The target was the ribosomal subunit interface protein from Bacteria division TA06, or possibly one domain of it.

Target sequence: MKINITARHFDLTSALKEYIEETLTKLERFSNHLIEAHVILEKEGYRHIAEMVLHVNRSTLMAKEESDDMYMAADRAAEKLEKQIKRYEERLKDERHRAGSRNKETQGRR

Starting minibinder sequence: SEAEELADRFAEEAKTPEDLERFAEEMRELVARRKEFSREFRRHVYVFYRLFKRKASEMGEDKEKLERIAEEMGEELEEVLREMQ

A model of the two together, with the target as the first chain:
């Protein structure tokens, strides 16, 4: 998966960059369909905002979280993406099973 | 803060097994000097610990040694890390 990180109005540190990259790379445990993630980090006073847009095969998943700690904001956004990835994979699995069941039903009637 | 600066230096500068060992000692000494741990301090010790484990897993010949160091660090820093894990 390709990961692009943009920091607005602050300098992206090496620790934060590597932390986010590791966190997002771990999401590949749940799906082989992850293509690209765009991360936008914003700092507005004490507000830290992490927005993550994740492109998968046929859909786009998004999470936006806010905290007084940028690492926490990123963690929360990634947790929301994880839940969405799992739902996406469950839908793909259901679609394959429905297609397979329809084919088996037709064949079995013979 | 000192923990934030150390984590950033580690991320940017640590490339060899010897670097990892040196930074692990620096973090242990930093924690040992503290009597109290703020949430921010705990956060950056946790960040360092996660990056250390990742970098250790990527080392070739020294991987097992460095992973043992990471395990020992987790045990020694258990109080600091508990709330972050």
């Amino acid at each position: 998966m390709k990961i692009n990180i943009t920091a607005r109005h602050f300098d992206l540190t090496s620790a934060l960059k590597e932390y986010i990259e590791e966190t997002l790379t771990k999401l590949e445990r749940f799906s082989n369909h992850l293509i690209e993630a765009h991360v936008i980090l914003e700092k507005e006073g004490y507000r830290h905002i992490a927005e993550m847009v994740l492109h998968v095969n046929r859909s786009t998943l998004m999470a936006k979280e806010e905290s007084d700690d940028m690492y926490m904001a990123a963690d929360r956004a990634a947790e929301k993406l994880e839940k969405q990835i799992k739902r996406y994979e469950e839908r793909l699995k259901d679609e394959r099973h429905r297609a397979g069941s329809r084919n088996k039903e037709t064949q079995g009637r013979r | 803060s000192e923990a934030e600066e150390l984590a950033d230096r580690f991320a940017e500068e640590a490339k060899t097994p010897e670097d990892l060992e040196r930074f692990a000692e620096e973090m242990r000494e930093l924690v040992a000097r503290r009597k109290e741990f703020s949430r921010e301090f705990r956060r950056h010790v946790y960040v360092f610990y996660r990056l250390f484990k990742r970098k250790a897993s990527e080392m070739g010949e020294d991987k097992e040694k460095l992973e043992r160091i990471a395990e020992e660090m987790g045990e020694e820093l258990e109080e600091v890390l508990r709330e972050m894990q």

All structures and outcomes below were predicted computationally and were not tested by experiment.

## Round 1

The binder received glycine in place of Arg43 and leucine in place of Arg54, both in helix 3. Arg43 had formed salt bridges with target Asp69 and Asp75 and lain against Tyr71, while Arg54 had paired with target Glu18 and contacted Glu22. Predicted affinity turned out far lower, and the starting design remained the baseline. No reliable complex emerged, possibly because positive charge was removed opposite an acidic surface.

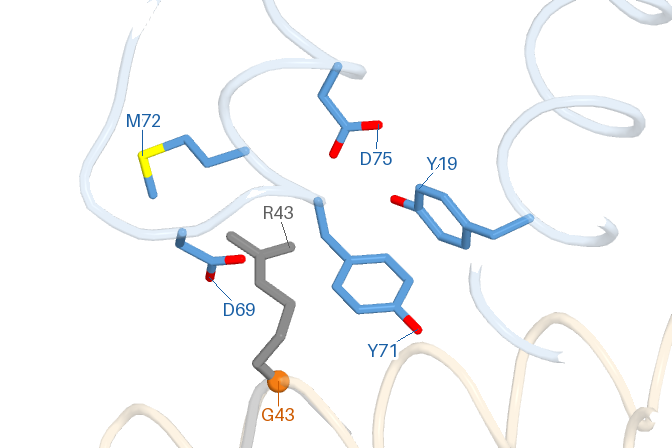
Glycine in place of Arg43 (old side chain gray, new orange, target blue), overlaid on the earlier pose near target Asp69, Tyr71 and Asp75. Dashes in these pictures mark polar contacts in a single prediction; the text counts only contacts that most of the models share.

## Round 2

Glutamine was tested in place of both Ala7 and Leu51, with leucine in place of Arg43 and glutamate in place of Arg50. Ala7 had grazed target Ala15, Leu51 had contacted Ala15 and Glu18, and Arg43 had bridged to the target aspartates. Arg50 had hydrogen-bonded to target Tyr19 and Thr23 and paired with Glu22. The mutations made predicted binding far weaker and were discarded. The binding geometry was uncertain; a negative charge facing target Glu22 was one plausible cause.

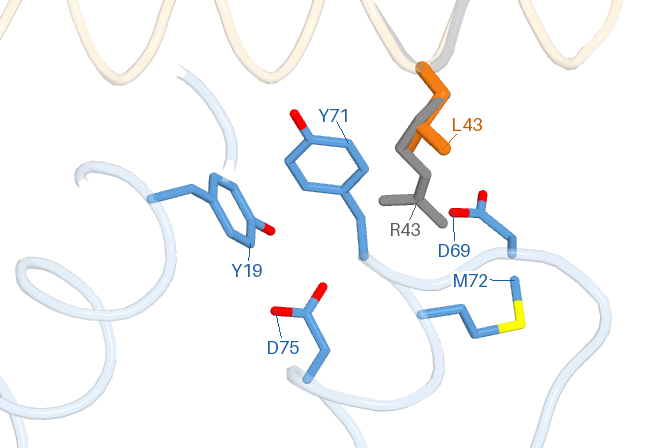
Leucine in place of Arg43, overlaid on the earlier pose near target Asp69, Tyr71 and Asp75.

## Round 3

Glutamate was tested in place of Asp8, a helix 1 residue that had contacted target Thr13 and hydrogen-bonded to the Ala15 backbone. The variant's computed affinity came out ahead, and it became the baseline. Glu8 bonded to the backbone of both target Ser14 and Ala15, and binder Arg39 gained a salt bridge with target Asp68. Either gain may have helped.

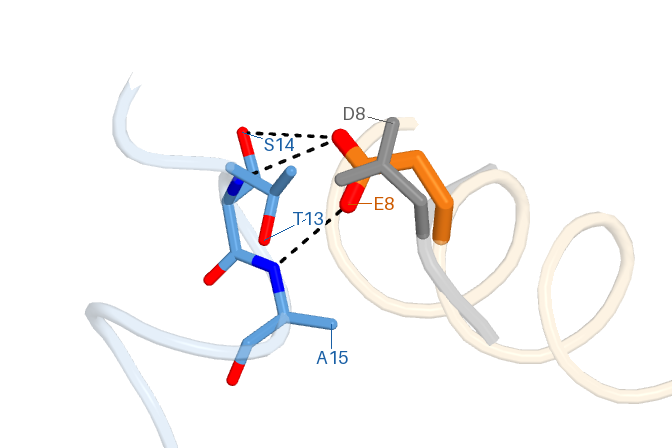
Glutamate in place of Asp8, with target Thr13, Ser14 and Ala15.

## Round 4

This round combined phenylalanine in place of Tyr46, alanine in place of Arg50 and lysine in place of Arg54. Tyr46 had rested on target Tyr19, Arg50 had engaged Tyr19, Glu22 and Thr23, and Arg54 had contacted Glu22. Calculations indicated that the set strongly disfavored complex formation, so it was dropped. No dependable placement was found, perhaps because alanine could not replace the contacts of Arg50.

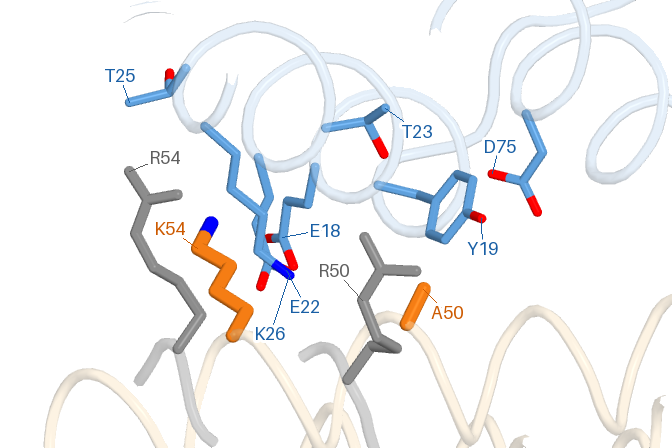
Alanine in place of Arg50 and lysine in place of Arg54, with target Glu18, Tyr19, Glu22 and Thr23.

## Round 5

Leucine was introduced in place of binder Phe23, a helix 2 residue without persistent target contact, and lysine in place of Arg50, which had engaged target Tyr19, Glu22 and Thr23. Predicted affinity was far lower, and the baseline stood. The complex was poorly defined, leaving an effect on the binder's fold indistinguishable from one at the interface.

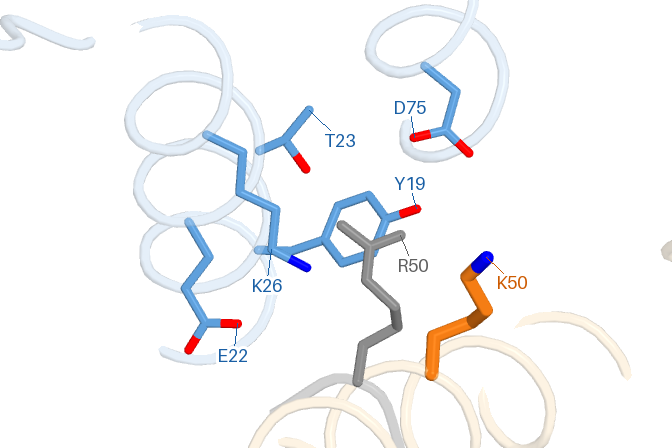
Lysine in place of Arg50, with target Tyr19, Glu22, Thr23 and Lys26.

## Round 6

The binder received arginine in place of both Glu12 and Lys55, and alanine in place of Pro17. Glu12 had brushed target Ser14, Lys55 had paired with target Glu18, and Pro17 had made no lasting contact. Predicted binding became stronger, and all three mutations were carried forward. Arg55 kept the salt bridge and the other contacts were also unchanged, so they did not explain the gain.

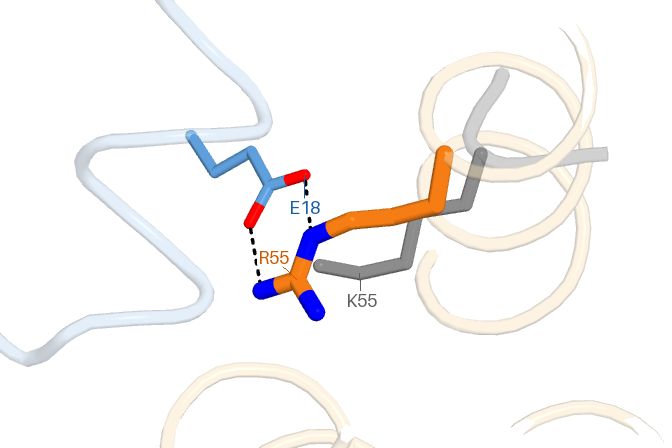
Arginine in place of Lys55, with target Glu18.

## Round 7

Isoleucine was tested in place of Val47, which had sat against target Tyr19 and Tyr71. The variant's computed affinity fell far behind, and valine was retained. No credible binding mode remained, suggesting that the space beside these rings could not accommodate an extra carbon.

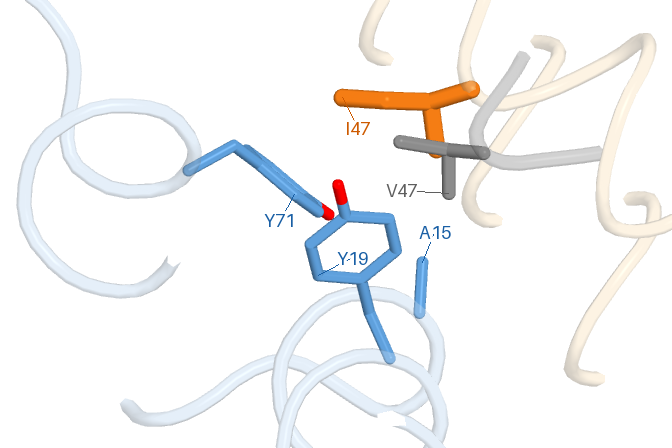
Isoleucine in place of Val47, with target Ala15, Tyr19 and Tyr71.

## Round 8

The mutations were isoleucine in place of Leu6, lysine in place of Arg50, alanine in place of Arg54 and serine in place of Met59. Leu6 and Met59 had lacked regular target contact, and Arg54 had touched target Glu22. Arg50 had engaged target Tyr19, Glu22 and Thr23 while lying near the like-charged Lys26. Calculations indicated that the set favored complex formation, and it became the baseline.

Lys50 kept the Tyr19 contact and Thr23 hydrogen bond, but lost both the Glu22 salt bridge and the proximity to Lys26. Ala54 still touched target Glu22, which binder Glu58 now approached. No single mutation could be credited, but lysine was evidently tolerated here, which cast suspicion on the loss of Phe23 in round 5.

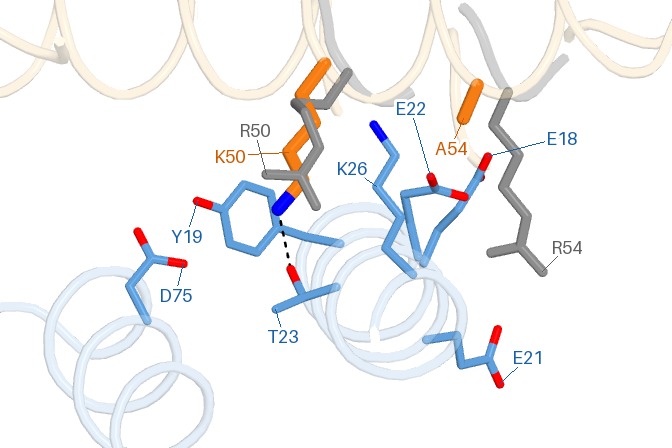
Lysine in place of Arg50 and alanine in place of Arg54, with target Tyr19, Glu22, Thr23 and Lys26.

## Round 9

Isoleucine in place of Val47, which had contacted target Tyr19 and Tyr71, was combined with tyrosine in place of Lys50, which had engaged Tyr19 and Thr23. Modelled affinity turned out far lower, and neither was kept. The binder's position was unresolved. Ile47 alone had produced such a loss, so little could be inferred about tyrosine.

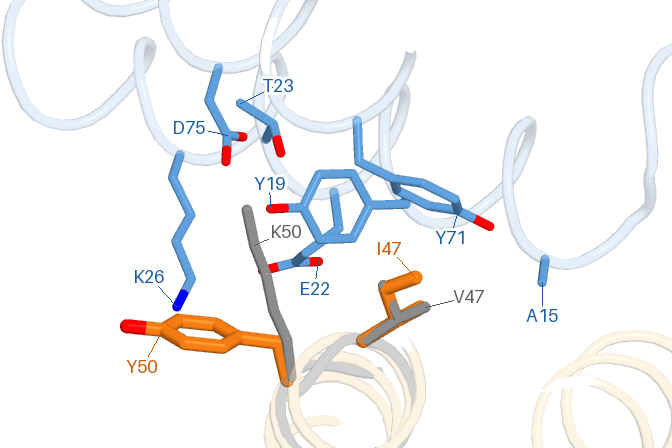
Isoleucine in place of Val47 and tyrosine in place of Lys50, overlaid on the earlier pose near target Tyr19, Thr23 and Tyr71.

## Round 10

Isoleucine was tested in place of Ala7, which had grazed target Ala15, and arginine in place of Ala54, which had touched target Glu22. The pair made predicted binding far weaker and was discarded. Ile7 brushed target Ala15 and Tyr71, and Arg54 paired with Glu18. However, binder Glu8 lost a hydrogen bond to target Ser14, and binder Tyr46 left target Tyr19. Since earlier baselines had carried Arg54, crowding by Ile7 was a plausible cause.

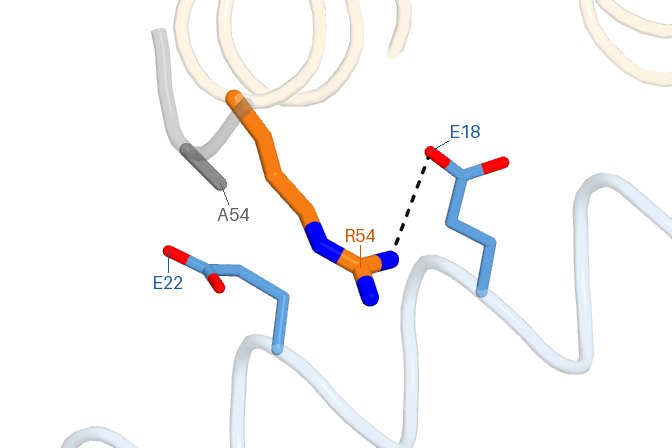
Arginine in place of Ala54, with target Glu18 and Glu22.

## Round 11

The binder received aspartate in place of Glu8, leucine in place of Tyr46, isoleucine in place of Val47 and arginine in place of Lys50. Glu8 had bonded to target Ser14 and Ala15; the other three had surrounded target Tyr19. Computed affinity came out far behind the baseline, which was retained. No reliable complex formed in the prediction, and Ile47 could again have been sufficient cause.

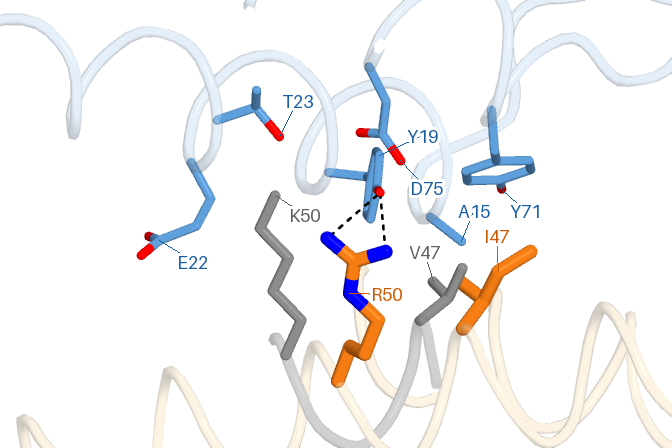
Isoleucine in place of Val47 and arginine in place of Lys50, with target Tyr19, Glu22, Thr23 and Tyr71.

## Round 12

Alanine was tested in place of Leu51, which had nestled against target Ala15, Glu18 and Tyr19. Calculations indicated that this strongly disfavored complex formation, and leucine was kept. The binder had no well-defined placement, probably because a methyl group left this hydrophobic contact unfilled.

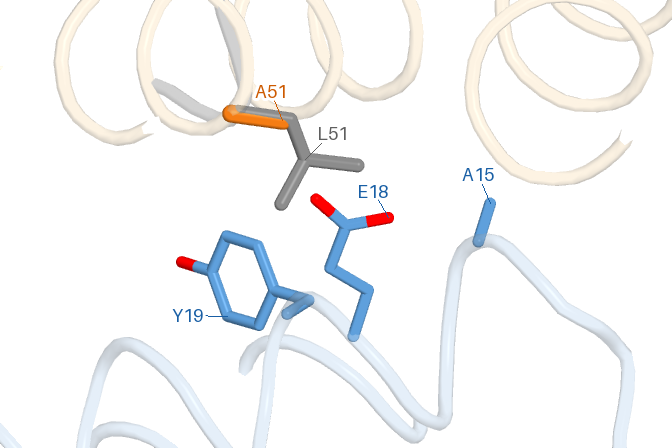
Alanine in place of Leu51, overlaid on the earlier pose near target Ala15, Glu18 and Tyr19.

## Round 13

Threonine was tested in place of Glu8, which had contacted target Thr13 and hydrogen-bonded to Ser14 and Ala15. Predicted affinity was far lower, and the baseline stood. The complex could not be modelled reliably. A short, neutral side chain was probably a poor substitute for a carboxylate accepting backbone hydrogen bonds.

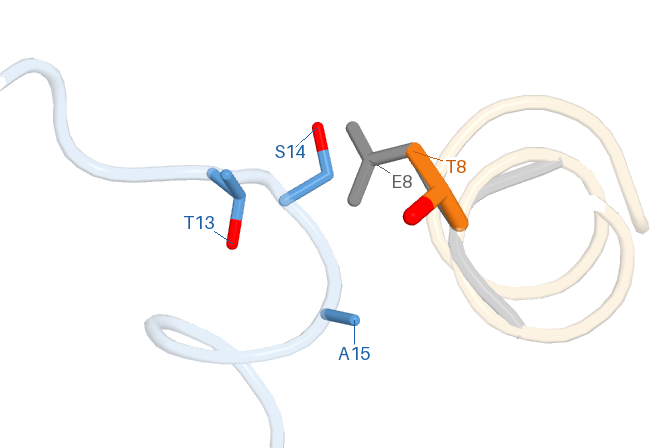
Threonine in place of Glu8, overlaid on the earlier pose near target Thr13, Ser14 and Ala15.

## Round 14

Isoleucine was introduced in place of Leu51, the neighbor of target Ala15, Glu18 and Tyr19. It made predicted binding weaker and was not adopted. The binder docked differently, with Ile51 against target Asp69 and Tyr71. The two residues are isomers, so branching closer to the backbone probably fitted the original site less well.

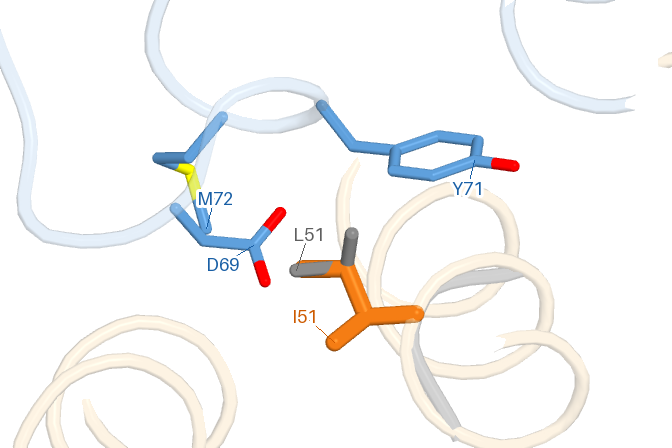
Isoleucine in place of Leu51, with target Asp69, Tyr71 and Met72 and the earlier binder overlaid on the variant's pose.

## Round 15

Lysine was tested in place of Ala54, which had touched target Glu22. Computed affinity came out about even, and the baseline kept alanine. Lys54 retained that contact and paired with target Glu18, while binder Glu58 was no longer near Glu22. These apparently favorable changes may have added little because Arg55 already paired with Glu18.

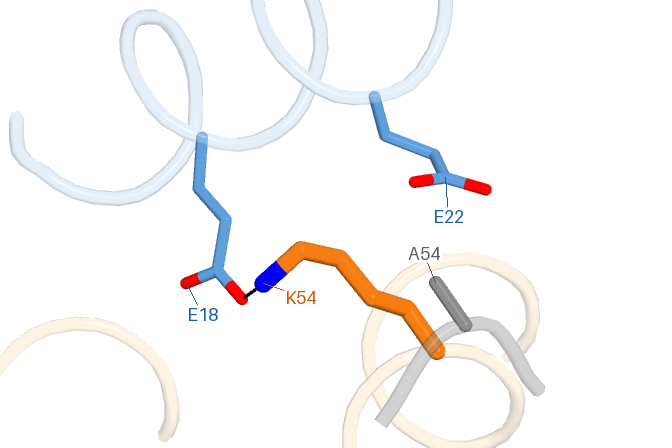
Lysine in place of Ala54, with target Glu18 and Glu22.

## Round 16

Serine in place of Glu8 was combined with lysine in place of Arg43. Glu8 had bonded to target Ser14 and Ala15, and Arg43 had paired with target Asp69 and contacted Tyr71. Calculations indicated that the pair strongly disfavored complex formation, and both were dropped. The docking was uncertain. Losing the carboxylate could have sufficed, as in round 13, so the effect of lysine remained unknown.

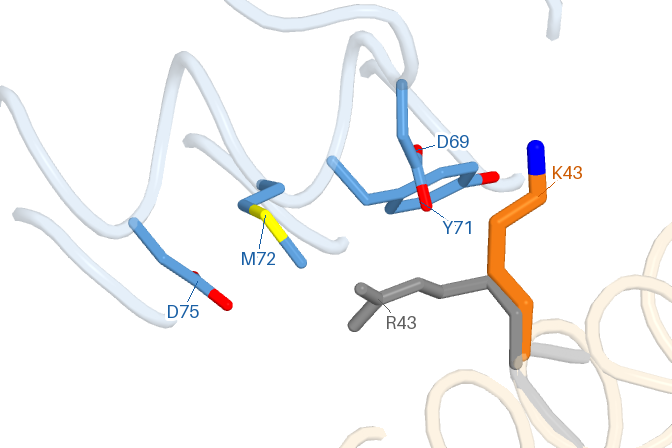
Lysine in place of Arg43, overlaid on the earlier pose near target Asp69, Tyr71 and Asp75.

## Round 17

The binder received aspartate in place of Glu8, which had bonded to target Ser14 and Ala15, and tyrosine in place of Lys50, which had engaged target Tyr19 and Thr23. Predicted affinity turned out higher, and the variant became the baseline. Asp8 kept the backbone hydrogen bonds, while Tyr50 preserved lysine's contacts and also lay against target Glu22. The broad ring may have improved packing, although its contribution was not isolated. The result further implicated Ile47 in round 9.

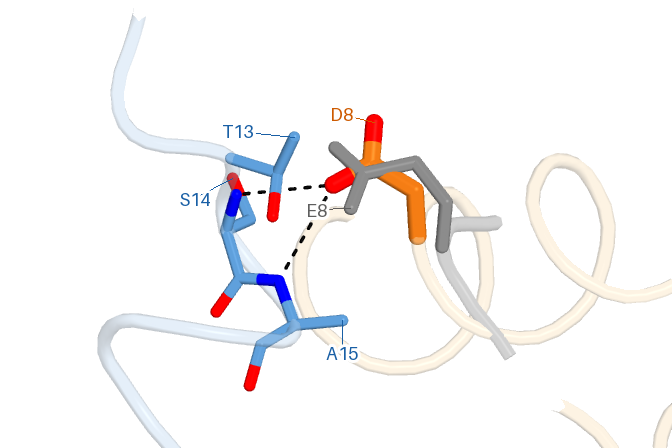
Aspartate in place of Glu8, with target Thr13, Ser14 and Ala15.

## Round 18

The mutations were tyrosine in place of Ala11, asparagine in place of Arg43, methionine in place of Tyr46 and lysine in place of Arg55. The old residues had contacted, respectively, target Ser14 and Ala15, Asp69 and Tyr71, Tyr19, and Glu18. Predicted binding became far weaker, and the set was discarded. No trustworthy arrangement emerged; added bulk at position 11 and lost charge at position 43 were both possible causes.

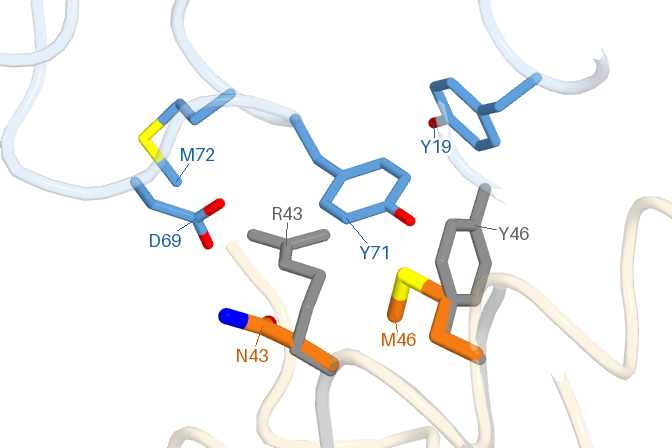
Asparagine in place of Arg43 and methionine in place of Tyr46, overlaid on the earlier pose near target Tyr19, Asp69 and Tyr71.

## Round 19

Threonine was tested in place of Asp8, which had hydrogen-bonded to the backbone of target Ser14 and Ala15. Computed affinity fell far behind, and aspartate was retained. The complex was again ill-defined, supporting the inference that this site needed a carboxylate.

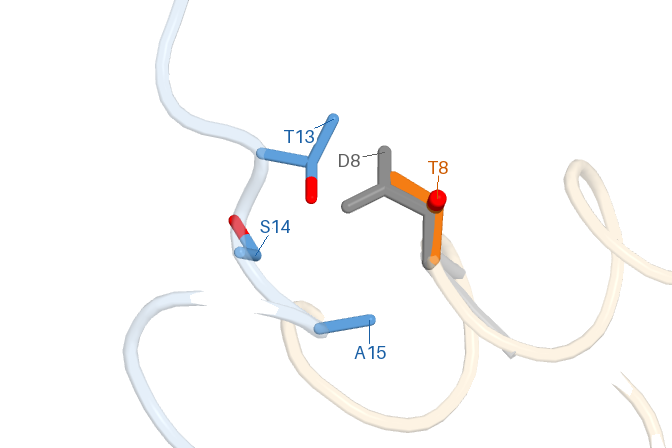
Threonine in place of Asp8, overlaid on the earlier pose near target Thr13, Ser14 and Ala15.

## Final design and target preferences

The round 17 variant was best overall, with a confidently modelled interface and far stronger predicted binding than the start. It differed from the starting binder by Ile6, Arg12, Ala17, Tyr50, Ala54, Arg55 and Ser59.

Final sequence: SEAEEIADRFAREAKTAEDLERFAEEMRELVARRKEFSREFRRHVYVFYYLFKARASESGEDKEKLERIAEEMGEELEEVLREMQ

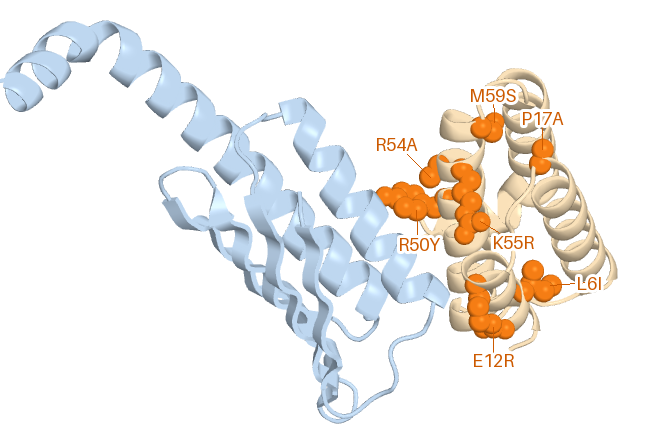
The final complex, with the target pale blue, the binder pale orange and side chains differing from the start as orange spheres.

The predictions favored aspartate or glutamate at binder position 8, bonding to the backbone of target Ser14 and Ala15, with the small Ala11 alongside. In helix 3 they favored a close hydrophobic fit: Val47 against target Tyr19 and Tyr71, and Leu51 against Ala15, Glu18 and Tyr19. Binder position 50 accepted arginine, lysine or tyrosine, each long enough to contact target Tyr19 and hydrogen-bond to Thr23. Position 54 needed no charge.

Binder Arg39, Arg43 and Arg55 complemented target Asp68, Asp69 and Glu18, and binder Tyr46 rested on target Tyr19, although none was tested alone. Every variant that replaced Arg43 or Tyr46 was predicted to bind far more weakly, so keeping them was the safer choice. The predictions argued most clearly against threonine at position 8, isoleucine at position 47, and alanine or isoleucine at position 51.